# A nanobody against a Micrarchaeota HEAT repeat protein

The target is a HEAT repeat domain-containing protein from Candidatus Micrarchaeota.

Target sequence: MSSAIGLKKDKLTAELKDADKRIKLARKGDYIALLKFIDNNSVSPEDKYSSILELLKITNSRQVGFRGLEYLISCINSKYSEEERMDRMRTMLKEIISQQLNSPMVRKAALAELETIG

Starting nanobody, numbered sequentially along the chain: QVQLVESGGSLVQPGGSLRLSCAASGRTLSLPAIGWFRQAPGKEREFVAAIAWLSGSTNYADSAKGRFTLSRDNTKNTVYLQMNSLKPDDTAVYYCAAGRNIFRVRDEEQYKYWGQGTQVTVSS

Computed backbone of the complex, before any changes:
């Protein structure tokens, strides 16, 4: 009886792999779709990272922005040695700050984290 | 270097409530998660709940759902665990810990810094 939920999740996953659909989700600020995308084990961590990084450059949603930023931070913390993390964090944060056009809160959060790093 | 200090543990009767605090000496980007774990005598330490500093997003173990509530105060660098409807099975030392990955909060191994623990005893 739970297979209907599984089928719905699989369909959403296929839609989120498409770059155009990810852009539409960013414009709509669809927080639930972001959560399901992050949870989808069929998408490689590299694809998730790059897709969410692009989303953060254009989203005007506070919830999408904060959750997405948390995801990118967690990925860097998991993937890189302590010595490499700072440079990777700075690069990621600077990229978001330089290209974020629509959400002062996401940009402000990225600036605050960058200042913490130094 | 982050130091974590738990407080609020005490002796309470079944059905009672306690509020635990976890005061962090600071917040860093590399440690976006605070988790609560507990260890009863003779048992392995187990996940209770976790919260993200940035979004306030929470995750609860099944044993905690509906009875425990996490919150945070980013201006005080403090996380609070409100525990209601306490049962004798909740008796344990409760630890807070700072973790690197808000999406793997149940994974004890990703928590870098741990507090010393605070004892909660639920006894009639």
């Amino acid at each position: 009886m739970s297979s209907a939920i599984g089928l719905k999740k699989d369909k959403l996953t296929a839609e989120l792999k498409d770059a155009d659909k990810r852009i539409k989700l960013a414009r709509k600020g669809d927080y639930i779709a972001l959560l399901k995308f992050i949870d989808n084990n069929s998408v490689s961590p590299e694809d998730k990272y790059s897709s969410i990084l692009e989303l953060l450059k254009i989203t005007n949603s506070r919830q999408v922005g904060f959750r997405g930023l948390e995801y990118l931070i967690s990925c860097i913390n998991s993937k890189y040695s302590e010595e490499e993390r700072m440079d990777r964090m700075r690069t990621m944060l600077k990229e978001i700050i330089s290209q974020q056009l629509n959400s002062p809160m996401v940009r402000k959060a990225a600036l605050a984290e960058l200042e913490t790093i130094g | 270097q982050v130091q974590l200090v738990e407080s609020g543990g005490s002796l309470v009767q079944p059905g009672g409530s306690l509020r635990l605090s976890c005061a962090a000496s600071g917040r860093t980007l590399s440690l976006p998660a605070i988790g609560w774990f507990r260890q009863a005598p003779g048992k392995e330490r187990e996940f209770v709940a976790a919260i993200a500093w940035l979004s306030g997003s929470t995750n609860y173990a099944d044993s905690a759902k509906g009875r425990f509530t996490l919150s945070r105060d980013n201006t005080k660098n403090t996380v609070y665990l409100q525990m209601n409807s306490l049962k004798p099975d909740d008796t344990a030392v409760y630890y807070c810990a700072a973790g690197r990955n808000i999406f793997r909060v149940r994974d004890e191994e990703q928590y870098k810094y741990w507090g010393q623990g605070t004892q909660v005893t639920v006894s009639s």

Every structure and binding outcome here comes from prediction, not measurement.

## The loops along target residues 66 to 78

The first mutant combines L54F in CDR2 with I102F and F103I in CDR3, and predicted affinity falls sharply. Originally, Leu54 rests on the target's Phe66, Leu69 and Glu70, Ile102 on its Glu70, and Phe103 among its Ile38, Arg67, Tyr71 and Ser74. The swaps stay hydrophobic, so shape may be the problem, but the mutant cannot be placed reliably.

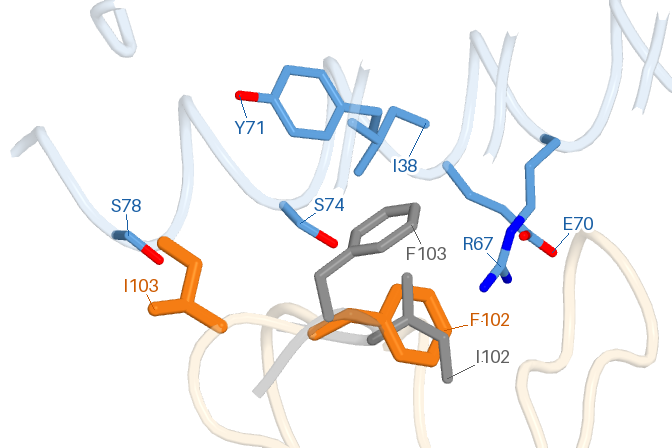
F103I and I102F overlaid on the earlier pose, with old side chains gray, new ones orange, and target residues, including Arg67, Glu70 and Tyr71, blue. In every panel, a dashed line is a polar contact in that particular model; only those that persist from model to model count as bonds in the text.

In CDR1, S30R with P32Y ranks far worse than the start. Ser30 has a backbone hydrogen bond with target Asn77, and Pro32 lies against target Ile73. Added bulk or the loss of proline's rigidity could disturb the loop, though no dependable structure shows this.

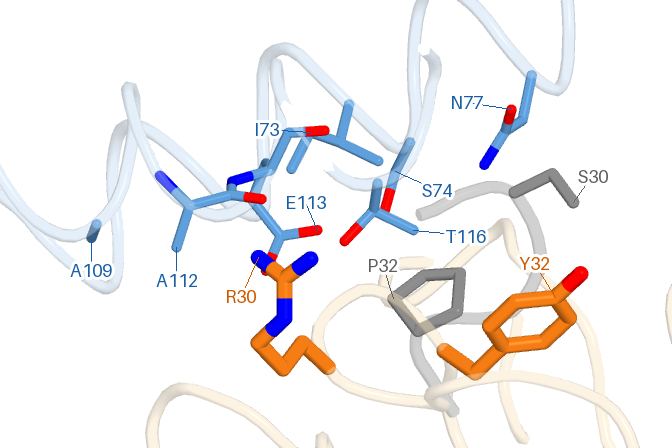
S30R and P32Y overlaid on the earlier pose, near target Ile73, Asn77 and Glu113.

Pairing L29N with S30I leaves predicted binding about level, and the starting design stays. Asn29 gives up leucine's contacts with target Ile73 and Met89, while Ile30 reaches target Met86, Met89 and Ile117. The binder's Arg27 also loses its salt bridge to target Glu113. Gains and losses appear to cancel.

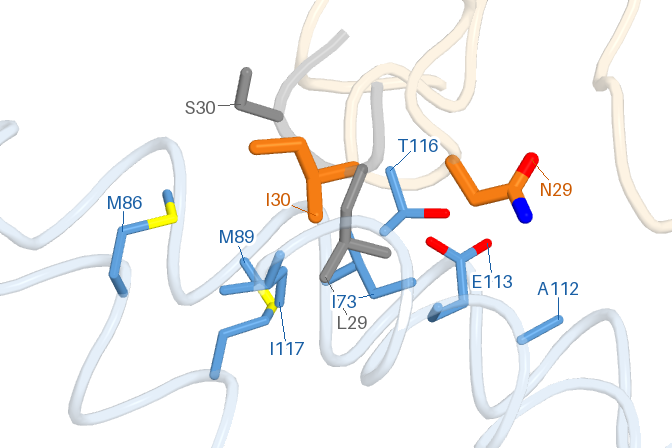
L29N and S30I beside target Ile73, Met86, Met89 and Ile117.

L29E with F103G is predicted to impair binding severely. One swap puts a negative charge where leucine touched the target's acidic Glu113; the other removes the ring lying against its Tyr71. Either could be costly, but the mutant's pose is uncertain.

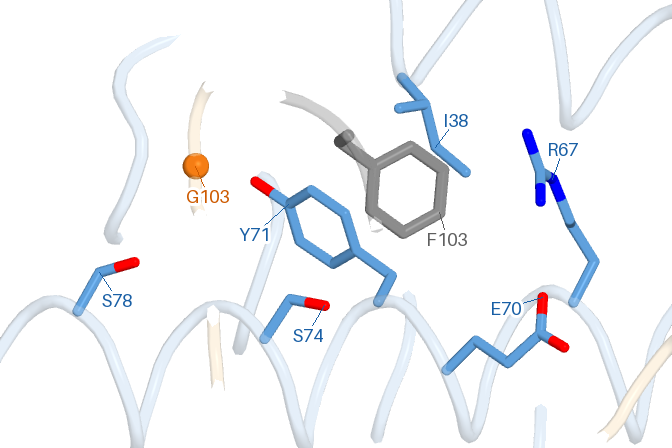
F103G overlaid on the earlier pose, among target Ile38, Arg67 and Tyr71.

The triple mutant S57Q, R100E and F103H ranks worse. In the starting design, Ser57 in CDR2 hydrogen-bonds to target Arg67, and Arg100 in CDR3 sits against target Asn77 and Arg85. Histidine may be too polar to replace Phe103, although without a trustworthy pose this is conjecture.

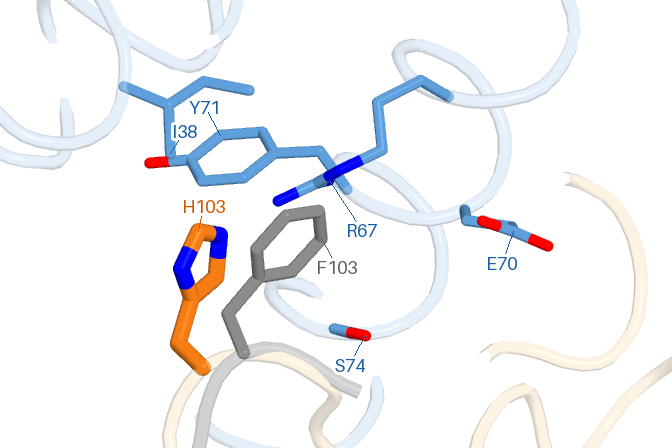
F103H among target Ile38, Arg67, Tyr71 and Ser74.

With R100N and I102F, predicted affinity is essentially unchanged, and neither swap is kept. Asn100 retains the backbone hydrogen bond to target Asn77 and removes a positive charge beside target Arg85. Phe102 leans on target Arg67 instead of Glu70. Any electrostatic relief may be offset in CDR1, where Arg27 loses its bridge to target Glu113 and Leu29 leaves target Ile73.

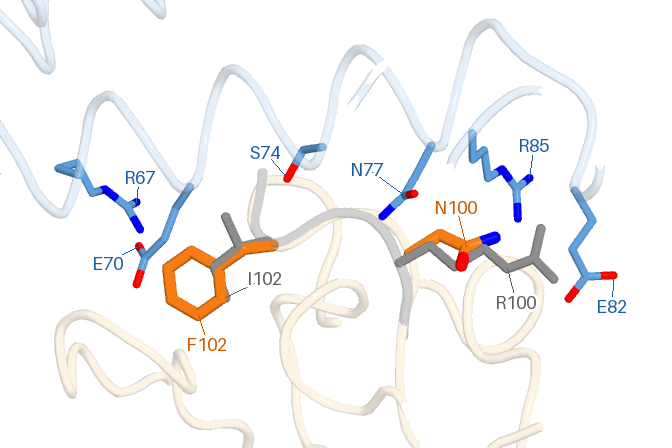
R100N and I102F near target Arg67, Glu70, Asn77 and Arg85.

T28I plus F103Y is predicted to destabilize the complex. Thr28 only grazes target Thr116, so suspicion falls on the new hydroxyl at the well-packed position 103. No reliable pose confirms that inference.

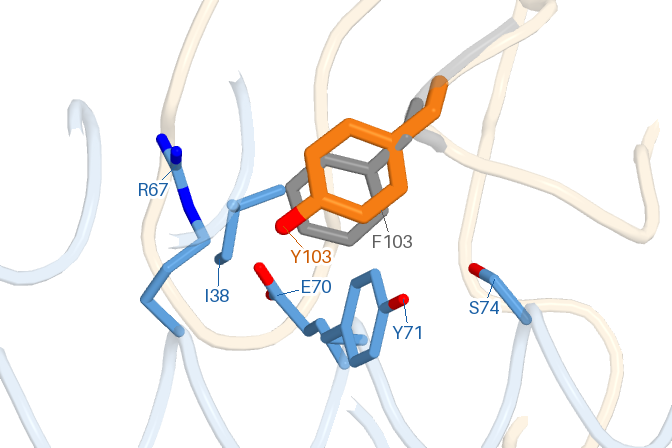
F103Y among target Ile38, Arg67 and Tyr71.

## CDR1, CDR3 and the target's charged residues

S30R alone is predicted to improve binding and becomes the best design so far. Arg30 keeps the backbone bond to target Asn77, lies along target Met86, Met89 and Ile117, and replaces the binder's Arg27 as salt-bridge partner of target Glu113. Its long aliphatic stem and charged tip seem to suit this mixed surface. Nearby, Thr28 gains a hydrogen bond to the same glutamate, and Leu29 shifts from target Ile73 to Ala109. The earlier setback with S30R and P32Y now points to Tyr32 in that setting.

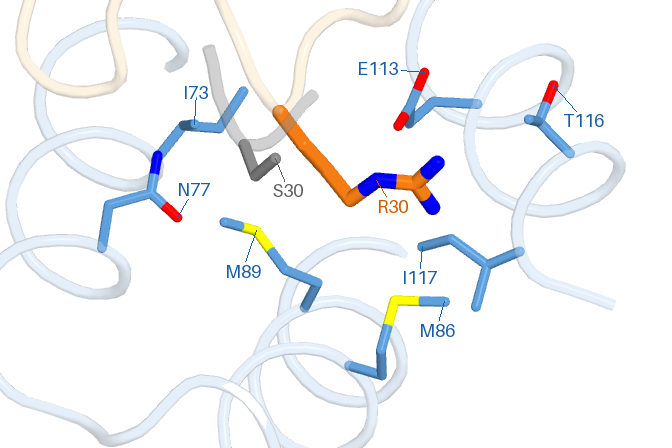
S30R beside target Met86, Met89, Glu113 and Ile117.

Adding L29Q and F103L to this design makes predicted affinity fall steeply. Leu29 had contacted target Ala109 and Glu113, and Phe103 target Ile38, Arg67 and Tyr71. Nonpolar packing may suffer at either site, but no convincing binding mode emerges.

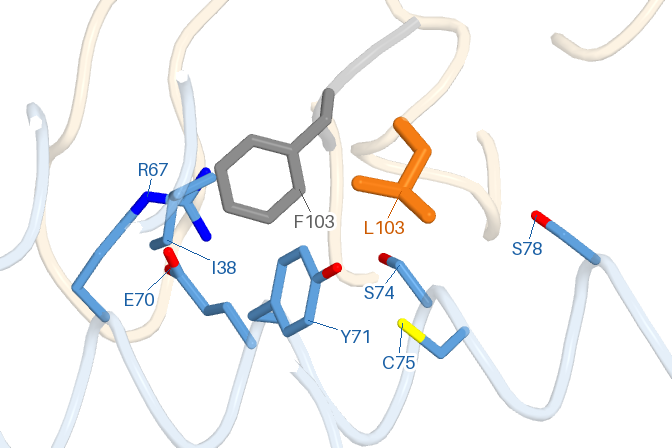
F103L among target Ile38, Arg67 and Tyr71.

R100E with F103V ranks better, and both swaps are carried forward. Arg100 had bridged to target Glu82 while sitting close to the like charge of target Arg85; Glu100 pairs with that arginine instead. Val103 retains only target Tyr71 of the ring's partners, while CDR2 adjusts, bringing Ser55 onto target Phe66. The charge reversal is a plausible contributor, though it is not isolated and ranked worse alongside S57Q and F103H. Evidently position 103 can do without a ring.

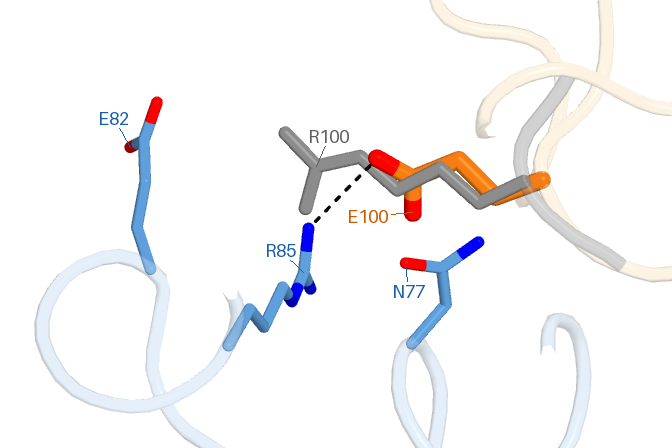
R100E near target Asn77, Glu82 and Arg85.

E100Q and I102M together are predicted to diminish binding greatly. Neutral Gln100 loses the salt bridge to target Arg85, and Met102 loses isoleucine's packing against target Arg67, Glu70 and Tyr71. Both backbone hydrogen bonds survive, suggesting that the cost lies in the side-chain contacts.

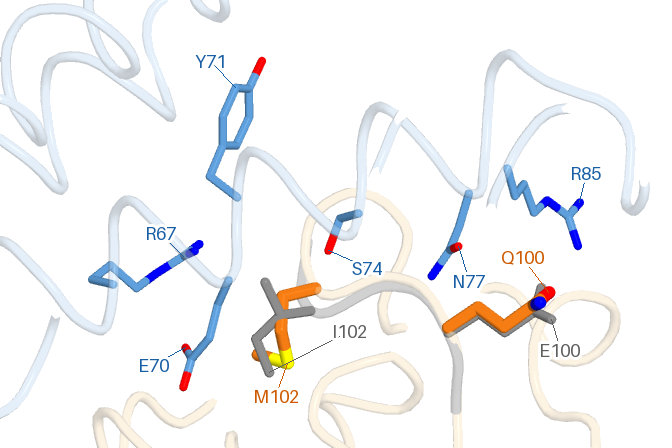
E100Q and I102M near target Arg67, Glu70, Tyr71 and Arg85.

## CDR2 and the surface around target Phe66 and Arg67

The mutant carrying L54D and V103T ranks far worse than the best design so far. Aspartate brings a negative charge where Leu54 met target Phe66 and Glu70, and threonine brings a hydroxyl where Val103 met target Tyr71. Repulsion and buried polarity are reasonable suspects, although the pose is unresolved.

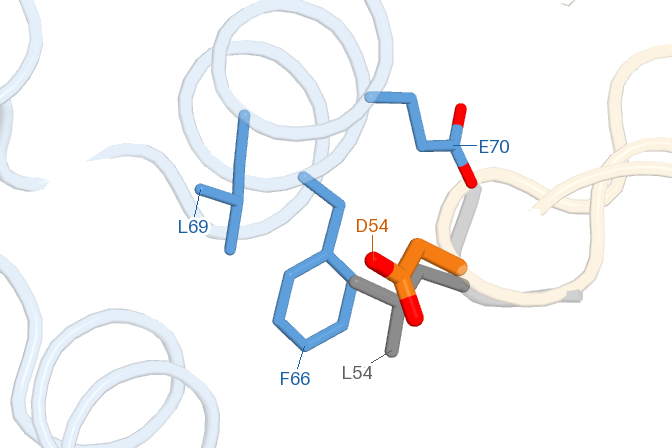
L54D overlaid on the earlier pose, beside target Phe66, Leu69 and Glu70.

With L31F, S57Y and E100Q, predicted affinity rises, and all three are retained. Ser57 had only brushed target Tyr31 and Arg67, whereas the larger Tyr57 settles against target Leu35 and Arg67. Binder position 31 makes no persistent contact before or after, and Gln100 again forfeits the bridge to target Arg85. The tyrosine's packing may outweigh that loss, but no mutant tests it alone.

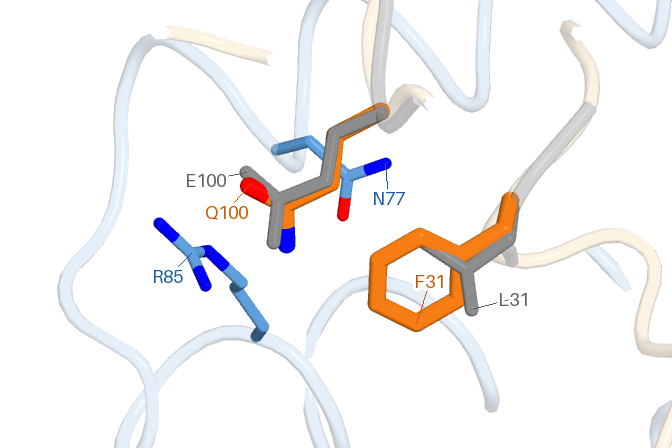
E100Q and L31F, with target Asn77 and Arg85.

## The loops around target Glu70, Ile73 and Ser74

Next, P32Y with I102M is predicted to stabilize the complex, giving a new best design so far. Met102 lies against target Glu70 and Ile73, with backbone hydrogen bonds to target Arg67 and Ser74. Tyr32 loses proline's contact with target Glu70 and finds no steady partner, yet CDR1 seems to rearrange: Phe31 now reaches target Leu69 and Glu70, and Arg30 target Ala112, as Thr28 and Leu29 shed contacts. Both swaps appeared earlier in much poorer mutants, so their effects probably depend on their neighbors.

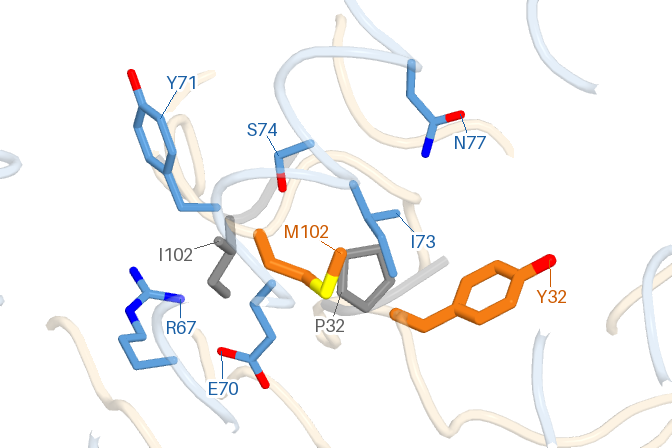
I102M and P32Y near target Arg67, Glu70, Ile73 and Ser74.

Combining Y57E, N101L and V103Y is predicted to impair binding heavily. Glu57 preserves tyrosine's packing partners and adds a hydrogen bond to target Tyr31. In CDR3, Leu101 loses asparagine's hydrogen bond to target Ser78, and Tyr103 sits on target Cys75 and Ser78 rather than Tyr71 and Ser74. Gln100 and Met102 lose their backbone bonds to target Asn77 and Arg67, respectively. The loop appears displaced, and its new contacts do not seem to compensate.

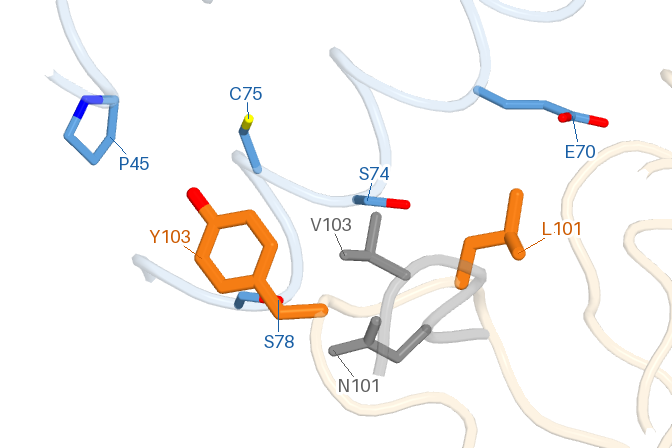
V103Y and N101L, with the old binder overlaid on the new pose, near target Ser74, Cys75 and Ser78.

Reverting two CDR1 residues with R30S and F31L ranks worse, so the mutant is set aside. Ser30 loses arginine's contact with target Ala112 and its salt bridge to target Glu113. Leu31 still touches target Ile73 and Glu113 but misses target Leu69 and Glu70. The larger side chains probably help through their reach.

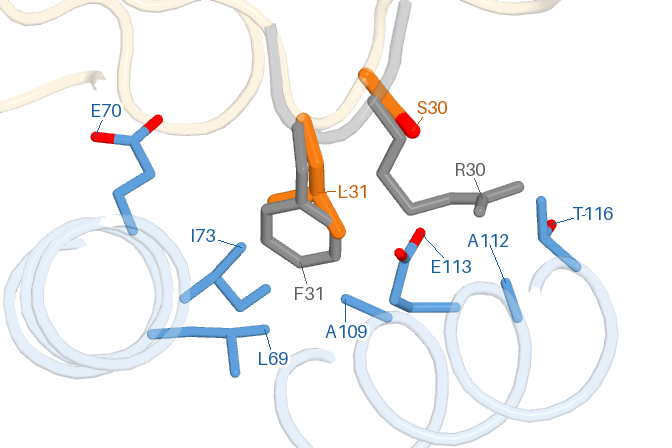
R30S and F31L near target Leu69, Glu70, Ala112 and Glu113.

## The whole interface

The best design overall carries S30R, L31F, P32Y, S57Y, R100Q, I102M and F103V. It ranks far better than the start, and its interface is predicted with confidence.

Final sequence: QVQLVESGGSLVQPGGSLRLSCAASGRTLRFYAIGWFRQAPGKEREFVAAIAWLSGYTNYADSAKGRFTLSRDNTKNTVYLQMNSLKPDDTAVYYCAAGQNMVRVRDEEQYKYWGQGTQVTVSS

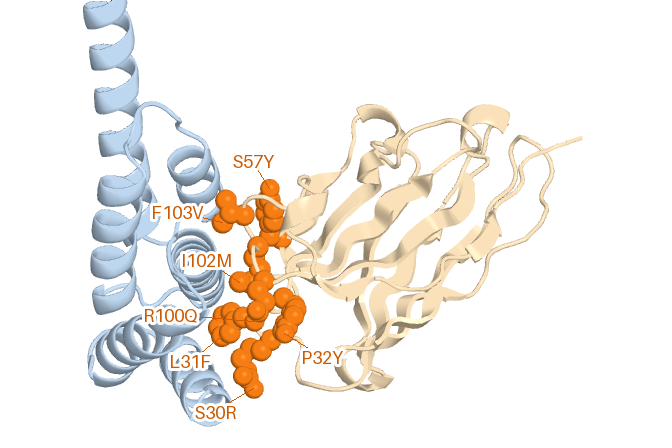
The final complex, with the target pale blue, the binder pale orange, and side chains that differ from the start as orange spheres.

In CDR1, the predictions favor arginine at 30, paired with target Glu113, the only gain traced to a single swap. Beside it, they favor a large hydrophobic residue at 31, spanning target Leu69 to Ile73. In CDR2, the preferred arrangement has leucine at 54 on target Phe66, serine at 55 hydrogen-bonded to target Glu70, and tyrosine at 57 against target Leu35 and Arg67.

In CDR3, position 100 holds target Asn77 through a backbone bond and needs no positive charge. The favored loop has polar Asn101 at target Ser78, flexible, nonpolar Met102 on target Glu70 and Ile73, and compact Val103 on target Tyr71. Lys112, never varied, bridges to target Glu82.

The predictions disfavor mutants with an acid at 29 or 54, leucine at 101, or glycine or a polar group at 103, though each came with other swaps. Hydrophobicity alone is no guarantee, since mutants with isoleucine or leucine at 103 also rank poorly. Tyr32, Gln100 and Met102 appear in both gains and losses, so they are best judged together with the surrounding loops.